# Nanobody contacts with a TNase-like domain

The target was a TNase-like domain-containing protein from unclassified Flavobacteriaceae.

Target sequence: MKKLLLVLFFIPLVSFGQTHSIKRVIDGDTFIIDNGERVRMIGINAPELKDQFGIESKNHLEKLIQYKQVTLVKDDLTKNRDYFKRLLRYVYVGETDISLKMISDGFAKAYLKYKFSKAEQYKLAAKD

Starting nanobody, numbered sequentially: DVQLVESGGGLVQPGGSLRLSCAYSGSISSRLFMDWYRQAPGKERELVAGIDLAITNYADSTNYADSVKGRFTISRDSAKNTVYLQMNSLKPEDTAVYYCNALTVSDEGTYDYWGQGTQVTVSS

Here is the predicted structure of the unmutated complex.
């Protein structure tokens, strides 16, 4: 019996918007950009720094973004900011979705408790 | 509040070395990151190296821009509340004002502190 392969419709993010430099990566799902804003990445949950693999998760995100330009993309299904006033964003380096890469590389889990537009894509990446 | 005092800048010939120091003081009750930035004339301020003072192992706590990897080393002396940037094999392209930055992170938010900067000039 053939499994139905869910082919996600990848629409390239056509954003000729402003890119940001990274001021500091805090942990595997949170960082600060050059204007001082804290960013919480939509749809992932990384281990806390003090927990098992927390340092490895933070270091992996650092390798992906710390000295790169990132593009921040808002999701219409989420608030602009969470309770702690952090920006809720998808994060890209070029065409690479960094949240998705953190999941597929095994350094963060998909966080599916709240609705977001890329939830099915992130869920599939976590199973692999 | 955190106060920062940089020192160690100066004029050096290409291939030479300098060690920058950043002494930090004041209320530090939470996670502390220390970073070195630089700004060359006509350019934007850029991150050069950083250290997460919550992590004691240097391999896990430090990061470097590609342009300085292998030449610059960030380190700490916790007894003196000081962070250092050892700059070796200096090139004219390293000429800039170097700034120490402290970033504190707590449940209440993040706070950003800057030193006044120290000039590094690499010229023959």
């Amino acid at each position: 019996m053939k499994k139905l392969l869910l082919v996600l419709f990848f629409i390239p993010l056509v954003s000729f918007g402003q890119t940001h430099s990274i001021k500091r990566v805090i942990d595997g799902d949170t960082f600060i950009i050059d204007n001082g804003e804290r960013v919480r990445m939509i749809g992932i949950n990384a281990p806390e720094l003090k927990d098992q693999f927390g340092i490895e998760s933070k270091n992996h995100l650092e390798k992906l973004i710390q000295y790169k330009q990132v593009t921040l993309v808002k999701d219409d299904l989420t608030k602009n900011r969470d309770y702690f006033k952090r920006l809720l964003r998808y994060v890209y380096v070029g065409e690479t979705d960094i949240s998705l890469k953190m999941i597929s590389d095994g350094f963060a889990k998909a966080y599916l408790k709240y609705k977001f537009s890329k939830a099915e894509q992130y869920k599939l990446a976590a199973k692999d | 509040d955190v106060q920062l005092v940089e020192s160690g800048g100066g004029l050096v010939q290409p291939g030479g070395s300098l060690r920058l120091s950043c002494a930090y003081s004041g209320s530090i009750s939470s996670r502390l990151f220390m970073d070195w930035y630089r700004q060359a004339p006509g350019k934007e301020r850029e991150l050069v190296a950083g250290i997460d003072l919550a992590i004691t192992n240097y391999a896990d706590s430090t990061n470097y821009a590609d342009s300085v990897k292998g030449r610059f080393t960030i380190s700490r002396d916790s007894a003196k509340n000081t962070v250092y940037l050892q700059m070796n094999s200096l090139k004219p392209e390293d000429t800039a004002v170097y700034y120490c930055n402290a970033l504190t992170v707590s449940d209440e938010g993040t706070y950003d502190y800057w030193g006044q900067g120290t000039q590094v000039t690499v010229s023959s």

All structures and outcomes described here were computed, and none was measured experimentally.

## The CDR loops and the target's strands

The first trial, Arg31Asn+Asp52Ala, was predicted to be severely deleterious. In the starting nanobody, Arg31 of CDR1 hydrogen-bonded to the backbone of target Ile26, and Asp52 of CDR2 formed a salt bridge with target Lys58. The variant had no reliable binding pose. Asparagine may have been too short to reach and alanine could not pair with lysine, but the two effects were inseparable.

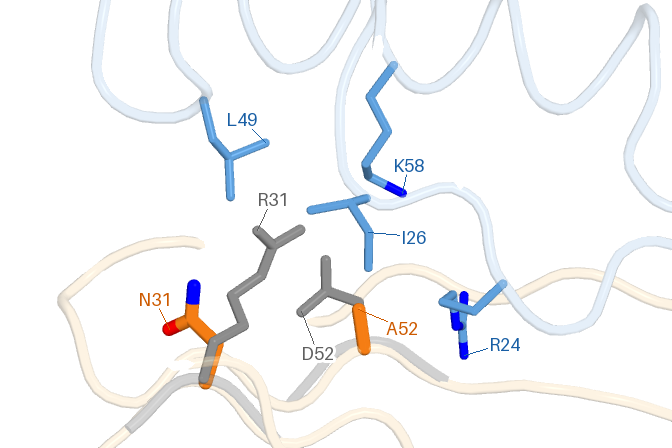
Arg31Asn+Asp52Ala laid onto the earlier pose near target Arg24, Ile26, Leu49 and Lys58, with old side chains gray, new ones orange and target residues blue. The close-ups each come from a single predicted structure, whose polar contacts are dashed; a bond that most other predictions lack is treated as absent in the text.

Leu103Asn, in CDR3, was expected to hurt greatly. The leucine had packed against target Lys23 and Arg24, and the model could not place the variant with confidence. Both target residues carry their charge on a long hydrocarbon stem, which probably suited leucine better than a polar amide.

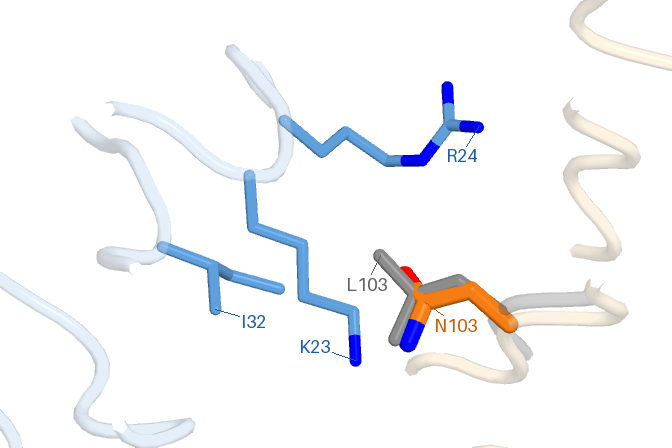
Leu103Asn near target Lys23, Arg24 and Ile32.

Glu108Phe, also in CDR3, was predicted to be beneficial and became part of the working design. The glutamate had made no consistent contact, and the phenylalanine only grazed target Arg38. The gains appeared nearby: binder Val105 packed on target Ile26, while binder Asp107 made a backbone hydrogen bond to target Arg38 and rested against target Phe84. The change may therefore have acted by reseating the loop.

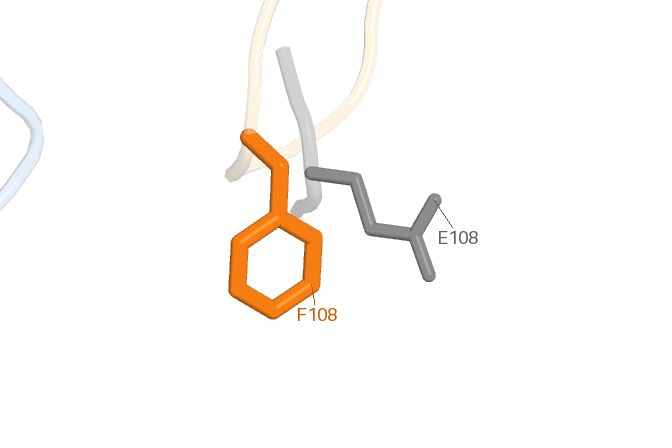
The Glu108Phe change in close-up.

For Arg31Val+Thr110Val, the prediction was a large destabilization of the complex, with no dependable pose. Valine at 31 could not supply arginine's hydrogen bond to the target Ile26 backbone. Thr110, in CDR3, had packed on target Ile32 and Arg38, and valine kept its shape while removing its hydroxyl. This trial alone could not assign the blame.

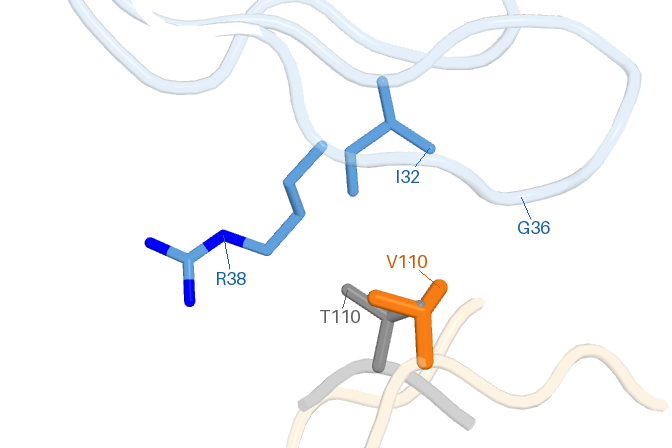
Thr110Val beside target Ile32, Gly36 and Arg38.

Asp35Tyr+Thr110Asp was predicted to be highly damaging. Asp35 of CDR1 had formed a salt bridge with target Arg24, which a bulky, neutral tyrosine could not reproduce. Aspartate at 110 might have paired with target Arg38, but would also have brought charge against target Ile32. Either change could explain why no credible complex emerged.

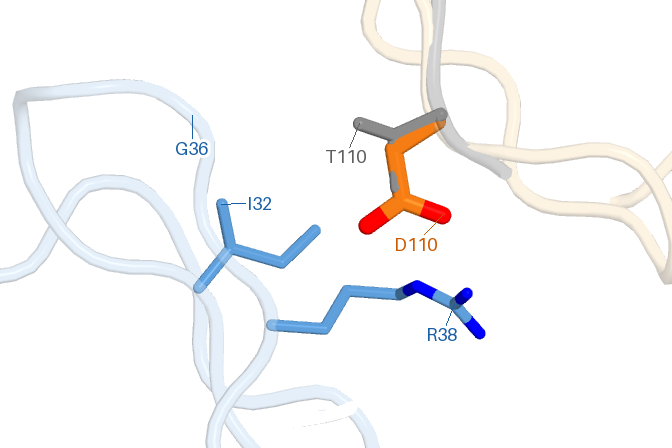
Thr110Asp laid onto the earlier pose, with target Ile32, Gly36 and Arg38.

## The surface around target Arg24 and Ile26

Phe33Gln, in CDR1, was predicted to destabilize the complex sharply. The ring had lain against target Arg24 and Ile26, and without it the binding pose became uncertain. An aromatic face can accommodate both an arginine and an aliphatic neighbor, something flexible, polar glutamine presumably did poorly.

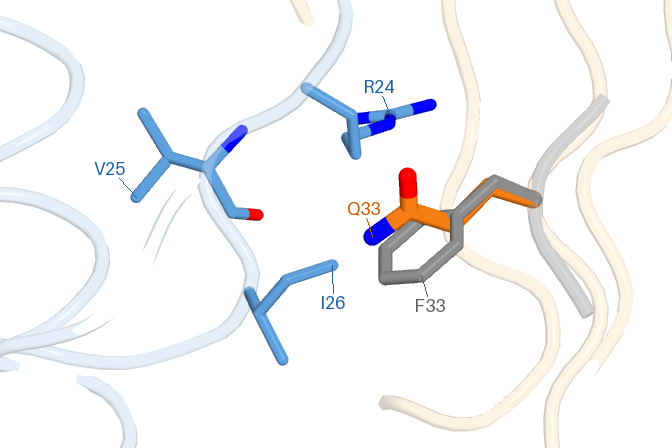
Phe33Gln laid onto the earlier pose, with target Arg24, Val25 and Ile26.

Ile51Arg+Val105Ala was expected to hurt badly. Ile51 of CDR2 had made a backbone hydrogen bond to target Arg24, and Val105 had packed on target Ile26. No convincing pose survived. The new arginine may have been repelled by Arg24, or alanine may have covered too little of Ile26.

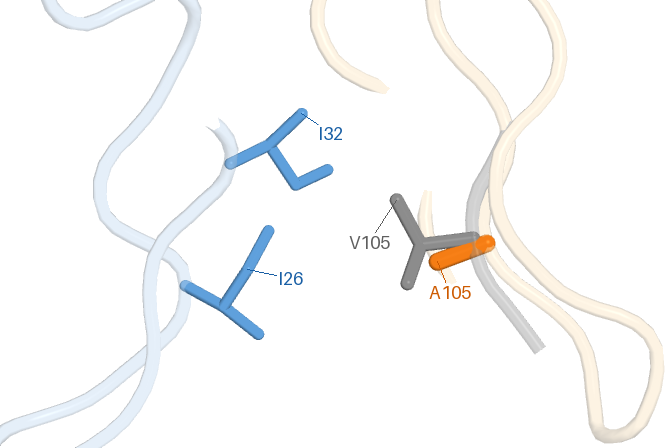
Val105Ala laid onto the earlier pose, with target Ile26 and Ile32.

## CDR3 and the target's basic residues

Gly109Ala+Thr110Val was predicted to be advantageous, and both changes joined the working design. Alanine brushed target Arg38 as glycine had, and valine preserved the packing on target Ile32 and Arg38, so the contacts did not explain the gain. Alanine may have stiffened the loop, or valine may have better matched the hydrophobic Ile32. The result also suggested that Arg31Val had been the liability in the earlier pairing with Thr110Val.

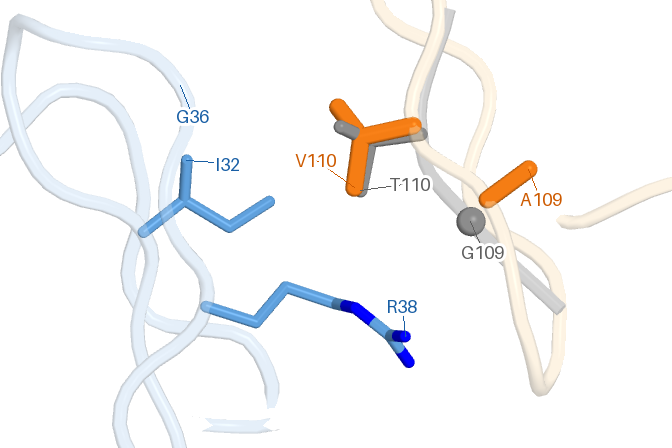
Gly109Ala+Thr110Val near target Ile32, Gly36 and Arg38.

The pair Asp35Gln+Val105Ala was predicted to be strongly deleterious, leaving no trustworthy pose. Glutamine could hydrogen-bond but lacked the charge for a salt bridge with target Arg24, while alanine offered less surface to target Ile26. Both positions had now been altered repeatedly with poor results, though never alone.

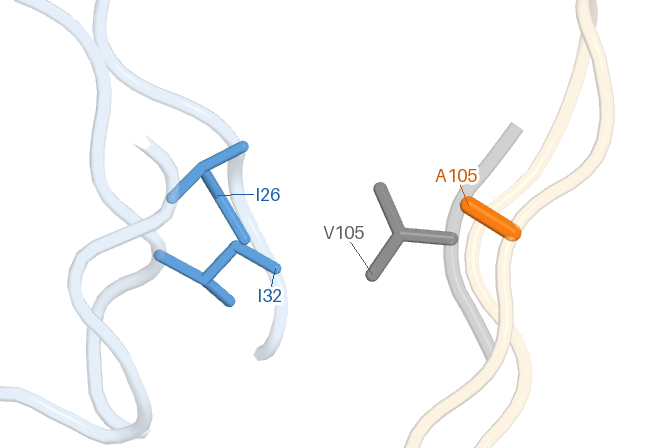
Val105Ala laid onto the earlier pose, near target Ile26 and Ile32.

Despite its chemical modesty, Asp52Asn was predicted to be very damaging. In the working design, Asp52 made only glancing contact with target Arg24 and Lys58, yet the amide variant could not be docked reliably. Because the side chains are similar in size, the likeliest inference was that negative charge mattered near these basic residues, even without a close salt bridge.

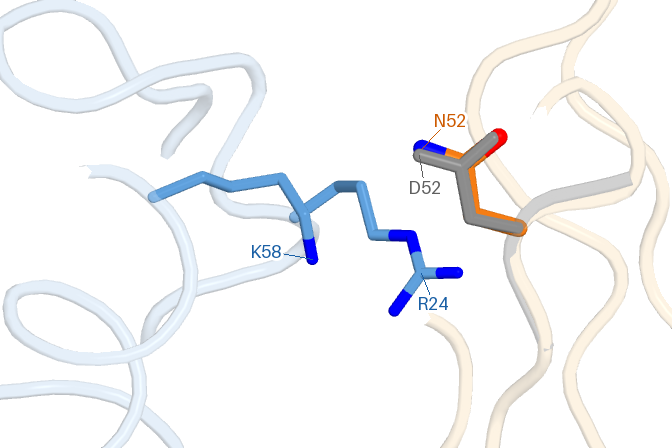
Asp52Asn laid onto the earlier pose, with target Arg24 and Lys58.

A major destabilization was predicted for Phe33Glu+Asp112Gln, whose pose was unresolved. Phe33 had covered target Arg24 and Ile26, while Asp112 of CDR3 had packed against target Lys23 and formed a salt bridge with it. Given the Phe33Gln result, losing the ring may have been enough, although neutralizing position 112 could have contributed.

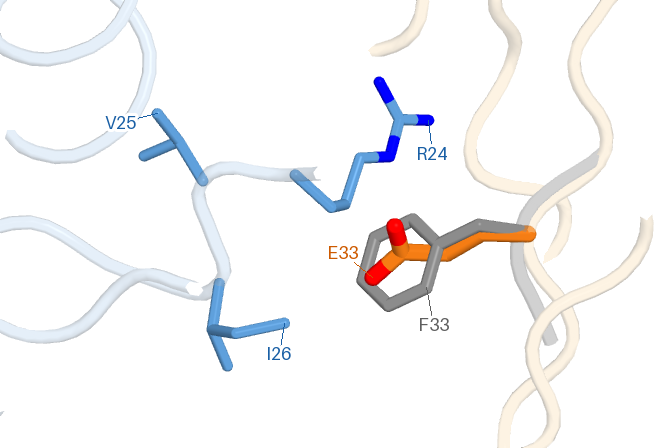
Phe33Glu laid onto the earlier pose, with target Arg24, Val25 and Ile26.

Ile51Ala+Leu103Phe was expected to hurt substantially. Here a pose persisted, and Phe103 kept the packing on target Lys23 and Arg24 while also reaching target Ile32. However, Ala51 lost the backbone hydrogen bond to Arg24 and only skimmed that residue. Binder Val105 and Asp112 stopped packing on target Ile26 and Lys23, respectively, and framework Asn63 lost its backbone hydrogen bond to target Tyr67. These scattered losses suggested that the larger ring, the smaller side chain at 51, or both had shifted the nanobody.

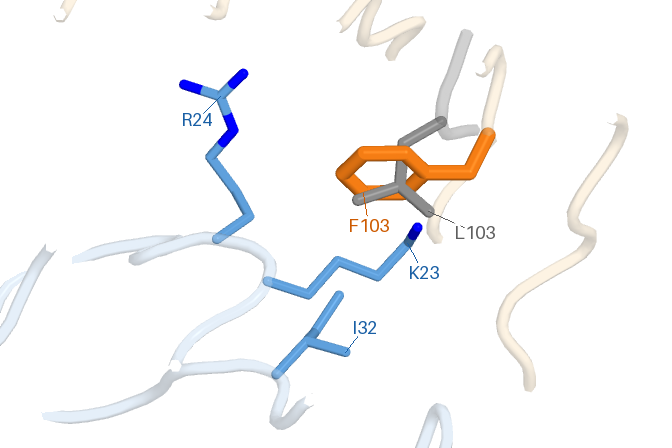
Leu103Phe near target Lys23, Arg24 and Ile32.

Val105Lys+Asp112Glu was predicted to be markedly deleterious, and no well-defined pose remained. Lysine put a positive charge where valine had met the hydrophobic target Ile26. Glutamate retained the charge that paired with target Lys23, but its extra length may have disturbed the geometry. Neither effect was isolated.

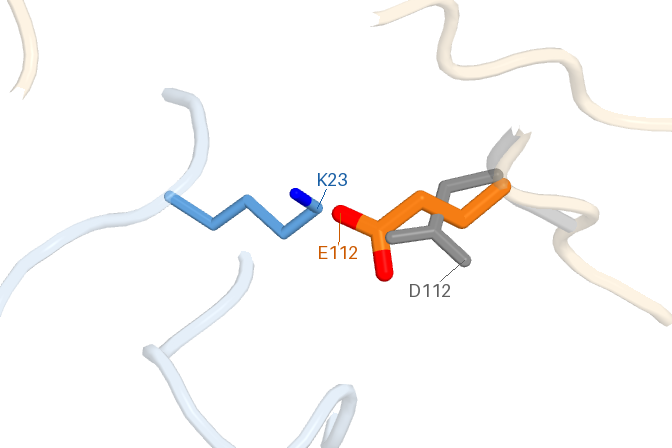
Asp112Glu laid onto the earlier pose, with target Lys23.

## The edges of the CDR2 and CDR3 contacts

Ala54Leu, in CDR2, was predicted to be neutral and was not carried forward. Alanine had no persistent partner, and leucine only just reached target Leu49, probably burying too little surface to matter.

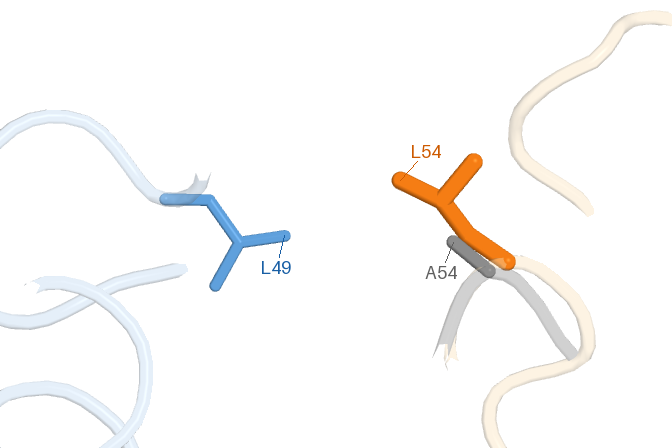
Ala54Leu beside target Leu49.

Tyr58Asp+Ser106Thr was predicted to stabilize the complex, and both changes were retained. Neither tyrosine nor aspartate at CDR2 position 58 touched the target consistently, and CDR3 position 106 traded a backbone hydrogen bond to target Arg38 for a faint contact. Elsewhere, binder Asp52 regained its salt bridge with target Lys58. Binder Asp60 exchanged its hydrogen bond to target Asn59 for a backbone-mediated one, while binder Asn63 lost its backbone hydrogen bond to target Tyr67. The benefit thus seemed indirect and could not be credited to either change alone.

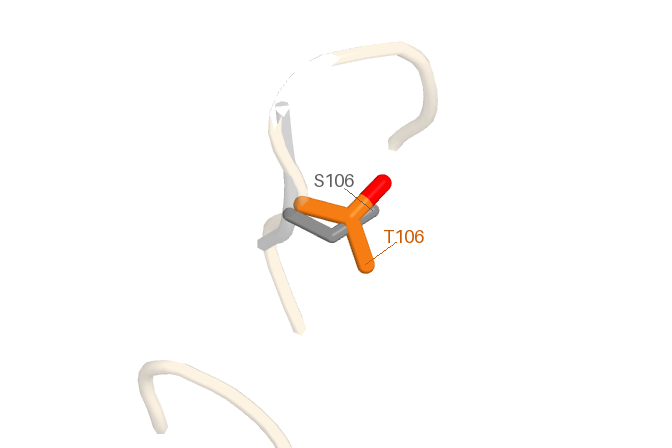
The Ser106Thr change in close-up.

## The resulting complex

The best design carried Tyr58Asp+Ser106Thr+Glu108Phe+Gly109Ala+Thr110Val and was predicted to be far superior to the start, with a confidently modelled interface. By this stage, binder Phe108 packed on target Tyr83 and Phe84 and made a backbone hydrogen bond to target Arg38.

Final sequence: DVQLVESGGGLVQPGGSLRLSCAYSGSISSRLFMDWYRQAPGKERELVAGIDLAITNDADSTNYADSVKGRFTISRDSAKNTVYLQMNSLKPEDTAVYYCNALTVTDFAVYDYWGQGTQVTVSS

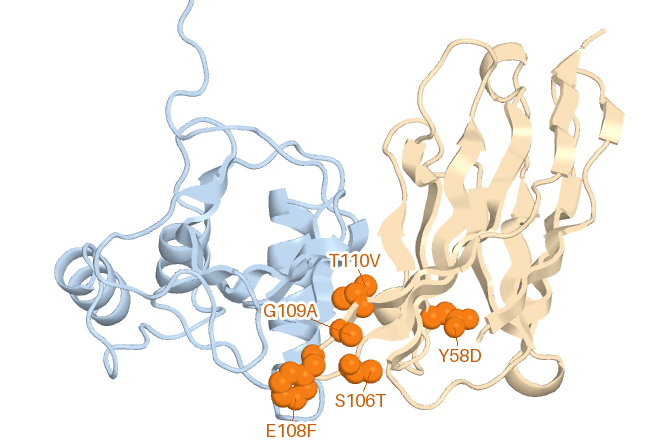
The whole final complex, with the target pale blue, the binder pale orange and side chains that differ from the start as orange spheres.

## What the target wants from a binder

The predictions favored a binder that met the target's basic residues with both charge and nonpolar packing. Single changes gave the clearest support for an aromatic ring at binder position 33 over target Arg24 and Ile26, leucine at 103 against target Lys23 and Arg24, and aspartate at 52 near target Lys58. Paired changes argued less directly for keeping binder Arg31, Ile51 and Val105, along with Asp35 and Asp112 opposite target Arg24 and Lys23. Binder Ile55, Asp60 and the framework contacts with target Tyr67 completed the interface but were not varied.

Room for improvement lay mainly in CDR3 near target Ile32, Arg38, Tyr83 and Phe84, where the predictions favored phenylalanine at 108 and the small hydrophobic pair Ala109 and Val110. They disfavored neutralizing the binder's interface aspartates, replacing its hydrophobic contacts with polar or charged groups, and combining a smaller residue at 51 with a larger one at 103.